# Nanobody replacements against CRISPR-associated endoribonuclease Cas2

Target, bacterial Cas2: MDATWFVVVSYDISDDARRNQAAQLLLDYGVRVQRSVYECRLDADAFARMKARLETIIDWETDSVRYYFLCRRCEDRTETSGQGRPPMGEPASVVI

Starting nanobody, numbered sequentially along the chain: EVQLVESGGGLVQAGGSLRLSCVASGIISNFDPLAWYRQPPGNERDWVATIVGGLRFYADSVKGRFTVSRDNAKNTLYLQMNSLEPEDTATYYCWDYTREIWGQGTLVTVSS

Modelled complex:
């Protein structure tokens, strides 16, 4: 794969079982930064696999998922307030 | 069960164009991610292009020359290949990310 993208994935899933399945899946692809928001670094193959799997989990009538591709210049401009990911240089703990 | 069948390969001169098709025997939708890969003689299978929703991704070696597209009414994935080079000689395969299946491949030979 020649390139990777920084993809922010945000979902709105009300059902507990589907939401847990989506969360477990997204931990294979990125880091949880909010209750329903993941930051992922993906090449095209990984993005396609992730999206394909999410679409088998969600209920098309009630759930939604958004995928935001951040440009390279925009990646360092993410700001946080309150409880959030630590500043650059302190990776979040990940337990699966 | 879904099966993928590639066609449209053949012998073409450098600088020429060719359009490959991959016909699915099952459900293809705008939400199903699909890809083209190629395997040059004696080498490993290389990624060429991926289509997912409204997004299209290309390997650097084919960017600007190849176009991936699909026609959901015909359950068909396409690869339009322009400005072909001898290095594009390979067996081309389609890949379904959801079902994790390959087609059988179609041979493209580009002569100088």
């Amino acid at each position: 794969m020649d390139a990777t993208w920084f993809v922010v994935v945000s979902y709105d899933i009300s059902d507990d079982a589907r939401r847990n399945q989506a969360a477990q899946l997204l931990l294979d692809y990125g880091v949880r930064v909010q209750r329903s928001v993941y930051e992922c670094r993906l090449d095209a193959d990984a993005f396609a696999r992730m999206k394909a799997r999410l679409e088998t989990i969600i209920d098309w009538e009630t759930d939604s998922v958004r995928y935001y591709f951040l440009c390279r210049r925009c990646e360092d401009r993410t700001e946080t307030s309150g409880q959030g990911r630590p500043p650059m240089g302190e990776p979040a703990s990940v337990v699966i | 069960e879904v099966q993928l069948v590639e066609s449209g390969g053949g012998l073409v001169q450098a600088g020429g164009s060719l359009r490959l098709s991959c016909v699915a025997s099952g459900i293809i939708s705008n939400f199903d991610p699909l890809a083209w890969y190629r395997q040059p003689p004696g080498n490993e299978r290389d990624w060429v292009a991926t289509i997912v929703g409204g997004l299209r991704f290309y390997a650097d070696s084919v960017k600007g020359r190849f176009t991936v597209s699909r026609d959901n009414a015909k359950n068909t994935l396409y690869l339009q290949m322009n400005s072909l080079e001898p290095e594009d000689t390979a067996t081309y395969y389609c890949w379904d990310y959801t079902r994790e299946i390959w087609g059988q491949g179609t041979l493209v030979t580009v002569s100088s």

All structures and effects described here are computed, and none comes from a binding measurement.

## 1. Y97F

What does Y97F in the binder's CDR3 do?

Prediction: Predicted affinity falls sharply against the parent sequence, meaning the best design so far. Tyr97 hydrogen-bonds to target Asp45 and rests against Asp45, Ala48 and Arg49, whereas the mutant has no reliable pose. Phenylalanine lacks only the hydroxyl, which suggests that this bond anchors the binder.

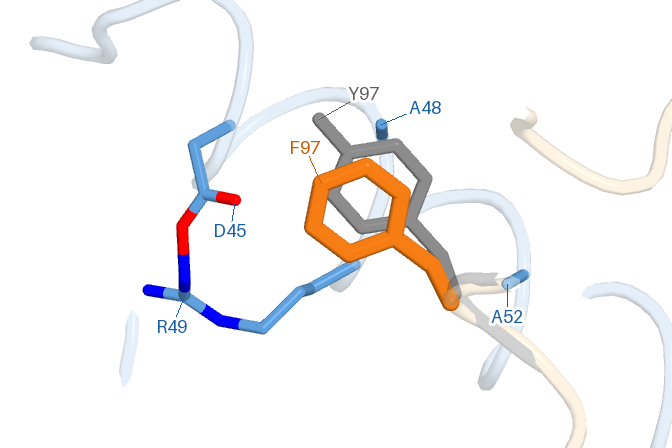
Y97F overlaid on the parent pose near target Asp45, Ala48 and Arg49, with the old side chain gray, the new one orange and target residues blue. Here and below, any dashes link polar atoms that lie close in one sampled model; the text follows the consensus of the predictions, so the two can differ.

## 2. V52A, F57L, Y97M

How do V52A and F57L in CDR2 combine with Y97M?

Prediction: The mutant suffers a large fall in predicted affinity. In the parent sequence, Val52 meets target Phe47 and Lys51, while Phe57 lies against Trp5, Ala44, Phe47 and Phe69. No dependable complex emerges. Methionine cannot reproduce tyrosine's bond to Asp45, but the three effects are inseparable.

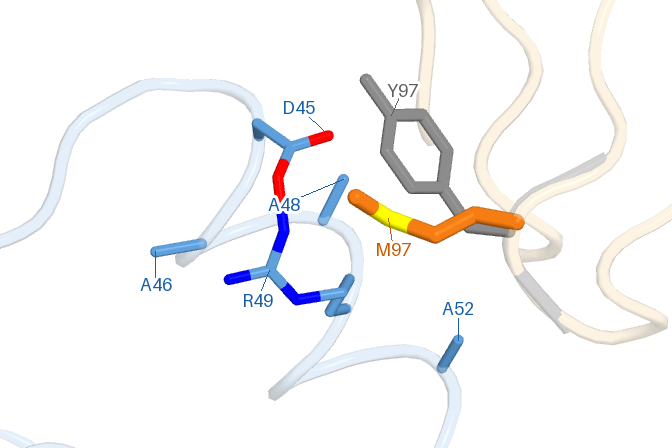
Y97M overlaid on the parent pose near target Asp45, Ala48 and Arg49.

## 3. V52W, A59H, T98H

What follows from V52W and A59H in CDR2, with T98H in CDR3?

Prediction: Predicted affinity falls steeply. Binder Ala59 originally grazes target Asp2, and Thr98 grazes Ala52 and Thr56. All three new side chains are larger, and the pose becomes uncertain. Tryptophan may crowd target Phe47 and Lys51, though any of the replacements could be responsible.

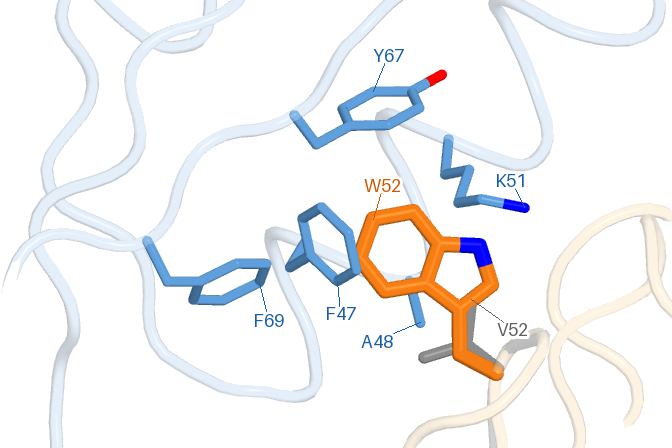
V52W overlaid on the parent pose near target Phe47, Ala48 and Lys51.

## 4. P33A

What happens with P33A in CDR1?

Prediction: Predicted affinity rises, and this mutant becomes the parent sequence. Pro33 sits against Ala48 and Ala52 on a target helix, which alanine only brushes. Lighter contact does not explain the gain, though removing proline's ring may let the loop settle differently.

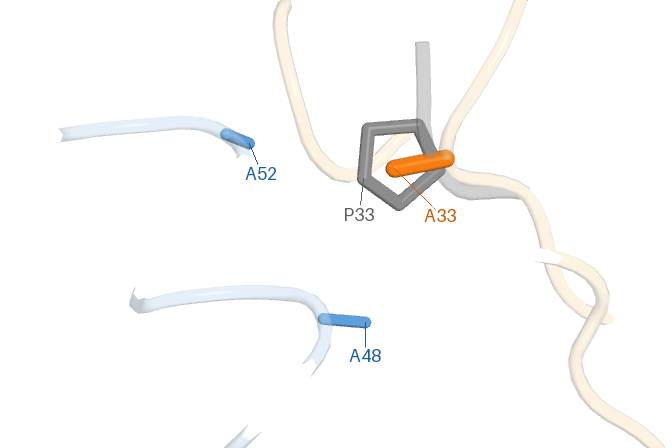
P33A beside target Ala48 and Ala52.

## 5. D32N, V52A

How does D32N in CDR1 fare alongside V52A?

Prediction: A large fall in predicted affinity results. Binder Asp32 forms a salt bridge with target Lys51, although it also lies near the like-charged Glu55. Val52 contacts Phe47, Ala48 and Lys51. The mutant finds no convincing pose, perhaps because both holds on Lys51 weaken with nothing to compensate.

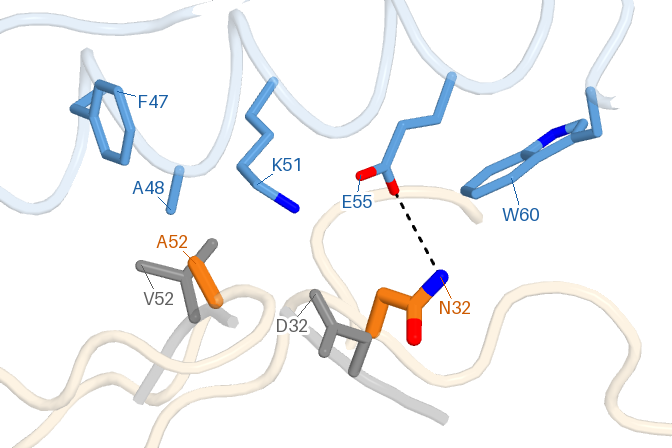
V52A and D32N with target Phe47, Ala48, Lys51 and Glu55.

## 6. D32N, F57L, T98I

What if D32N accompanies F57L and T98I?

Prediction: Predicted affinity falls far below that of the parent sequence. The binder gives up the charge facing target Lys51, the ring against Trp5, Ala44 and Phe69, and a small polar residue at the edge of Ala52. With no trustworthy pose, the cause remains open.

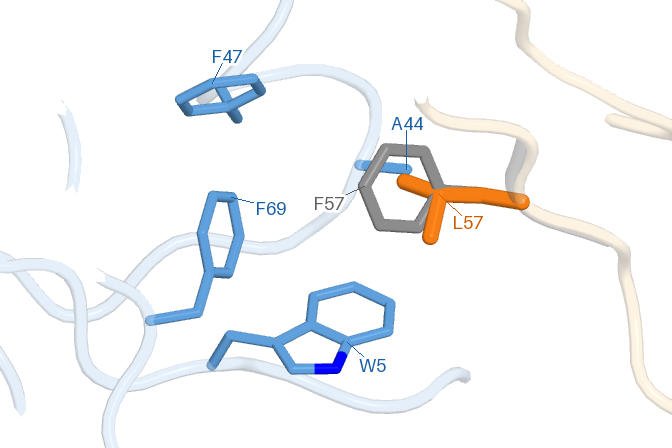
F57L overlaid on the parent pose near target Trp5, Ala44 and Phe69.

## 7. F57L, T98I

What do F57L and T98I do as a pair?

Prediction: Here too, predicted affinity falls heavily. Keeping binder Asp32 does not preserve a credible pose. Leucine may fit target Trp5 and Phe69 less well than a flat ring, or isoleucine may sit poorly beside Ala52.

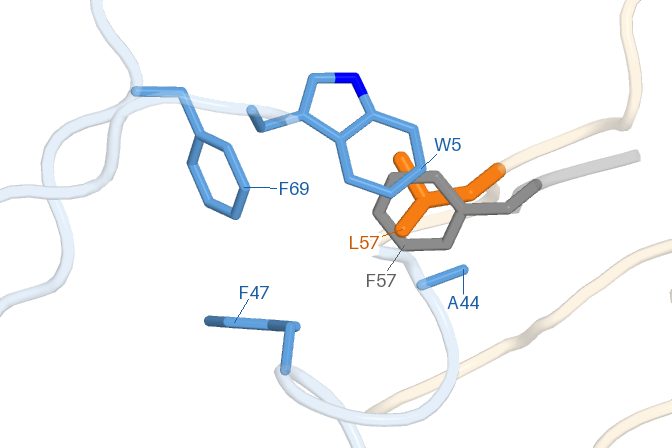
F57L with target Trp5, Ala44, Phe47 and Phe69.

## 8. R99Q

What is the effect of R99Q in CDR3?

Prediction: Predicted affinity is essentially unchanged, and the parent sequence stays. Neither arginine nor glutamine makes lasting contact with the target, so this charge seems dispensable.

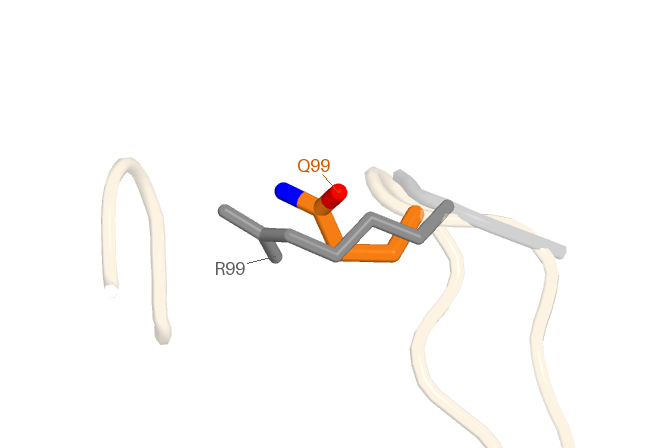
R99Q, with no target residue near enough to draw.

## 9. G53N

How does the binder respond to G53N in CDR2?

Prediction: The fall in predicted affinity is large. Gly53 just reaches target Lys51, and with asparagine the binder's placement is uncertain. There may be no room for a side chain, or the loop may need glycine's flexibility.

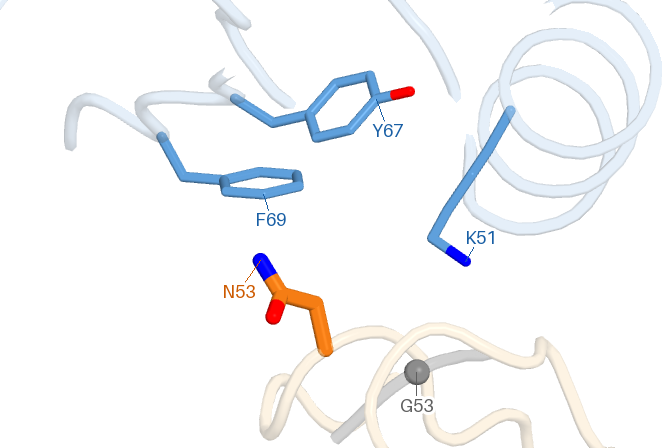
G53N near target Lys51, Tyr67 and Phe69.

## 10. F57T, Y97F

What comes of pairing F57T with Y97F?

Prediction: Predicted affinity falls sharply. Small, polar threonine replaces the ring against target Trp5, Ala44 and Phe69, and the hydroxyl that bonds to Asp45 disappears. No reliable pose remains. Y97F was already damaging alone, so threonine's share is unknown.

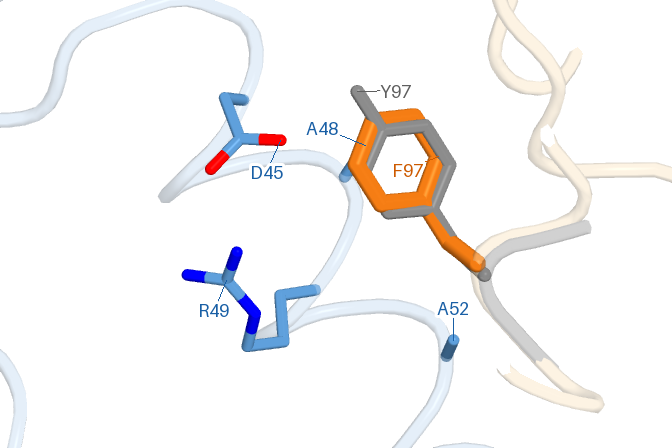
Y97F with target Asp45, Ala48 and Arg49.

## 11. R56K

What does R56K in CDR2 change?

Prediction: Predicted affinity holds about level, and the replacement is not kept. Both side chains are positive, and neither engages the target consistently.

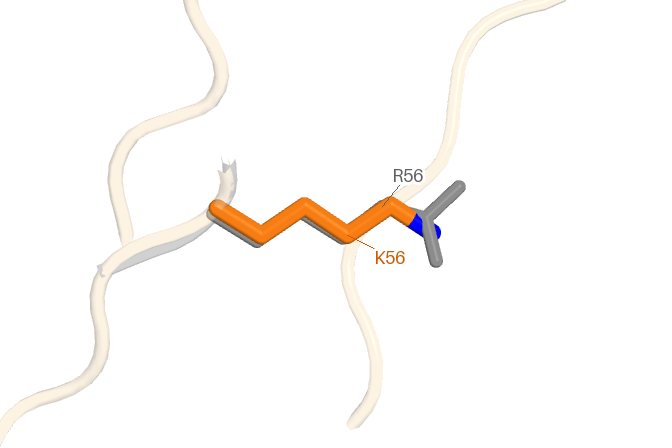
R56K, with no target residue within drawing range.

## 12. F57Y

How does F57Y fare?

Prediction: It brings a steep fall in predicted affinity. Tyrosine keeps phenylalanine's contacts with target Trp5 and Ala44 but loses Phe69. The added hydroxyl probably suits this nonpolar patch poorly and shifts the ring.

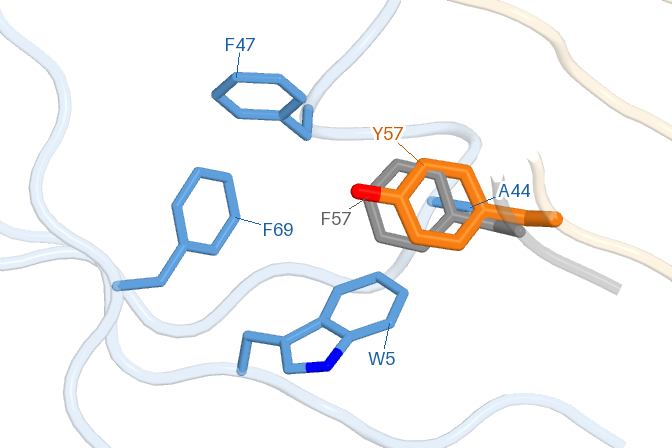
F57Y among target Trp5, Ala44, Phe47 and Phe69.

## 13. D32N, A33N, R99Q

What happens when D32N, A33N and R99Q come together?

Prediction: Predicted affinity rises, and all three enter the parent sequence. Binder Asn32 only skims target Lys51, giving up the salt bridge but also the repulsion from Glu55. Where Ala33 made faint contact, Asn33 hydrogen-bonds to both Lys51 and Glu55 and rests on Ala52. An amide can accept and donate hydrogen bonds, which suits this oppositely charged pair. Gln99 stays clear of the target. The new bonds plausibly contribute, but this mutant isolates no replacement.

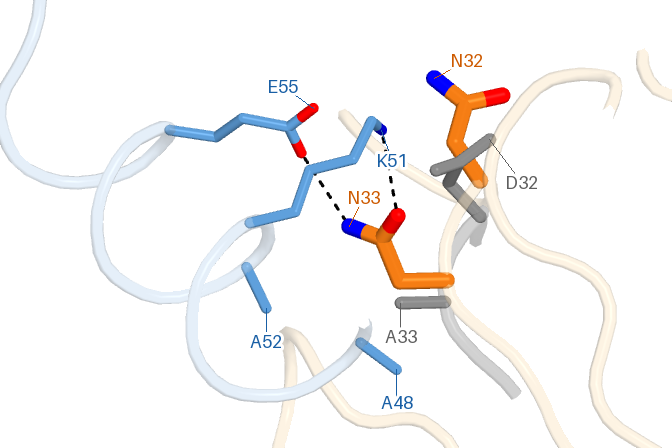
A33N and D32N with target Ala48, Lys51, Ala52 and Glu55.

## 14. V52A, R56L

What is the result of V52A with R56L?

Prediction: The pair gives a rise in predicted affinity, and both are carried forward. Binder Ala52 retains valine's contacts with target Phe47 and Ala48 but releases Lys51. Leu56, like arginine, has no persistent contact. The contacts do not show which replacement helps. V52A appeared in mutants 2 and 5, which fared badly, and may be tolerated now because Asn33 holds Lys51.

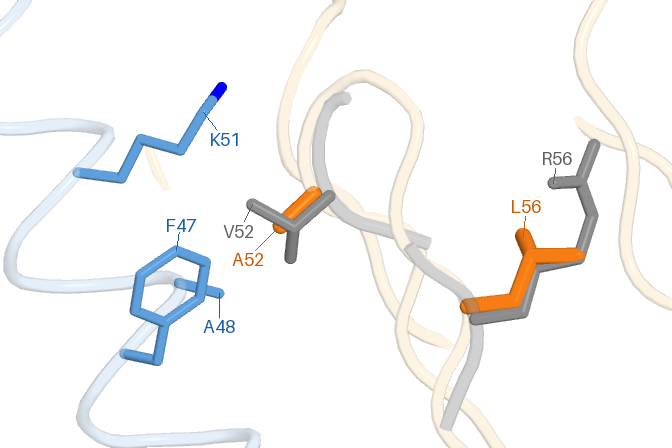
V52A and R56L with target Phe47, Ala48 and Lys51.

## 15. N33F, T98M

How do N33F and T98M affect the binder?

Prediction: Predicted affinity falls a long way. Phe33 lies against target Lys51, Ala52 and Glu55 but cannot form asparagine's hydrogen bonds. Met98 presses on target Ala52, where threonine lightly touched Ala52 and Thr56. Nonpolar bulk seems a poor exchange for those bonds, though either replacement could contribute.

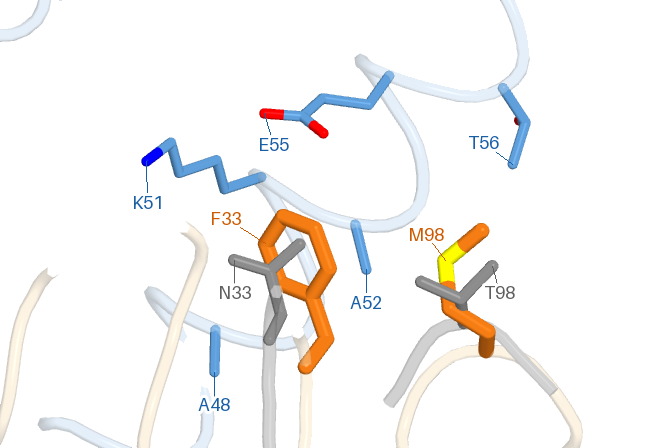
N33F and T98M with target Lys51, Ala52, Glu55 and Thr56.

## 16. T98I

What does T98I do alone?

Prediction: On its own, it causes a large fall in predicted affinity. Threonine's slight contact with target Ala52 and Thr56 gives way to an unresolved pose. Its small size or its hydroxyl may matter more than those contacts suggest. This also means that F57L cannot be assigned the losses in mutants 6 and 7.

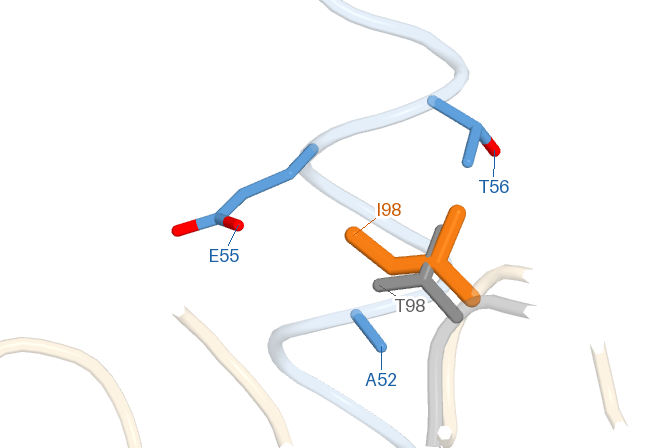
T98I near target Ala52, Glu55 and Thr56.

## 17. N33A

What follows from N33A?

Prediction: Predicted affinity falls sharply. The hydrogen bonds to target Lys51 and Glu55 vanish, leaving alanine in faint contact with Ala48 and Ala52. This single replacement shows how much the parent sequence depends on Asn33, probably through those bonds.

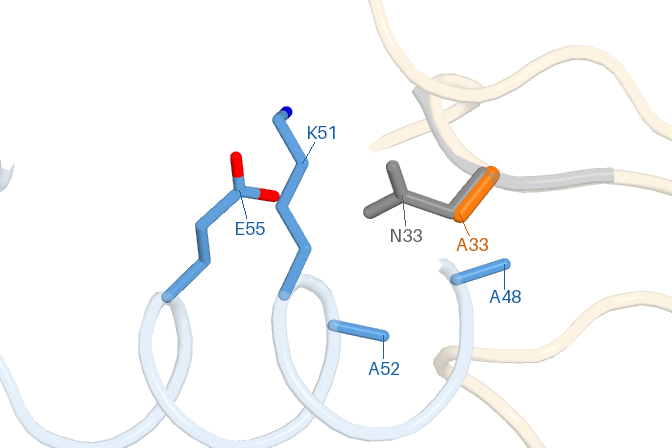
N33A with target Ala48, Lys51, Ala52 and Glu55.

## 18. A52Q

What is the effect of A52Q in the binder?

Prediction: The mutant shows a steep fall in predicted affinity. Alanine fits against target Phe47 and Ala48, while glutamine yields no dependable pose. A longer, polar side chain is probably hard to accommodate in this close, nonpolar spot.

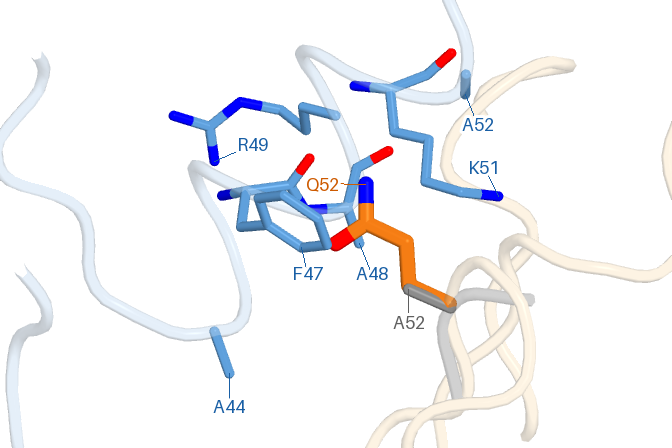
A52Q overlaid on the parent pose near target Phe47, Ala48 and Lys51.

## The resulting design

Mutant 14 is the best overall, carrying D32N, P33N, V52A, R56L and R99Q relative to the start. Its predicted affinity is far higher, and its interface is modelled with confidence.

Final sequence: EVQLVESGGGLVQAGGSLRLSCVASGIISNFNNLAWYRQPPGNERDWVATIAGGLLFYADSVKGRFTVSRDNAKNTLYLQMNSLEPEDTATYYCWDYTQEIWGQGTLVTVSS

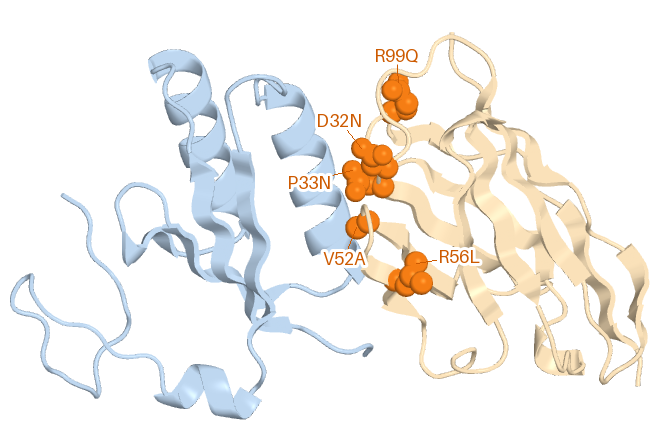
The whole final complex, with the target pale blue, the binder pale orange and side chains that differ from the start as orange spheres.

## What this target wants from a binder

The predictions favor hydrogen-bonding partners for the target's charged helical residues. Binder Tyr97 and framework Tyr37 bond to Asp45, Asn33 bridges Lys51 and Glu55, and Asn30 also bonds to Glu55. Single replacements support the hydroxyl of Tyr97 and the amide of Asn33, while Tyr37 and Asn30 remain untested.

The neighboring nonpolar patch favors binder Phe57, which meets target Trp5, Ala44, Phe47 and Phe69. Binder Leu55 adds contacts with Phe47 and Phe69, and Trp47 with Asp2 and Ala44. Binder position 52 suits a small nonpolar residue, with alanine favored only in a design that also has Asn33 and Leu56.

The predictions argue against a hydroxyl on the ring at binder position 57, long side chains at 52, and larger residues in place of Gly53 or Thr98. Positions 56 and 99 make no lasting contact and appear more forgiving.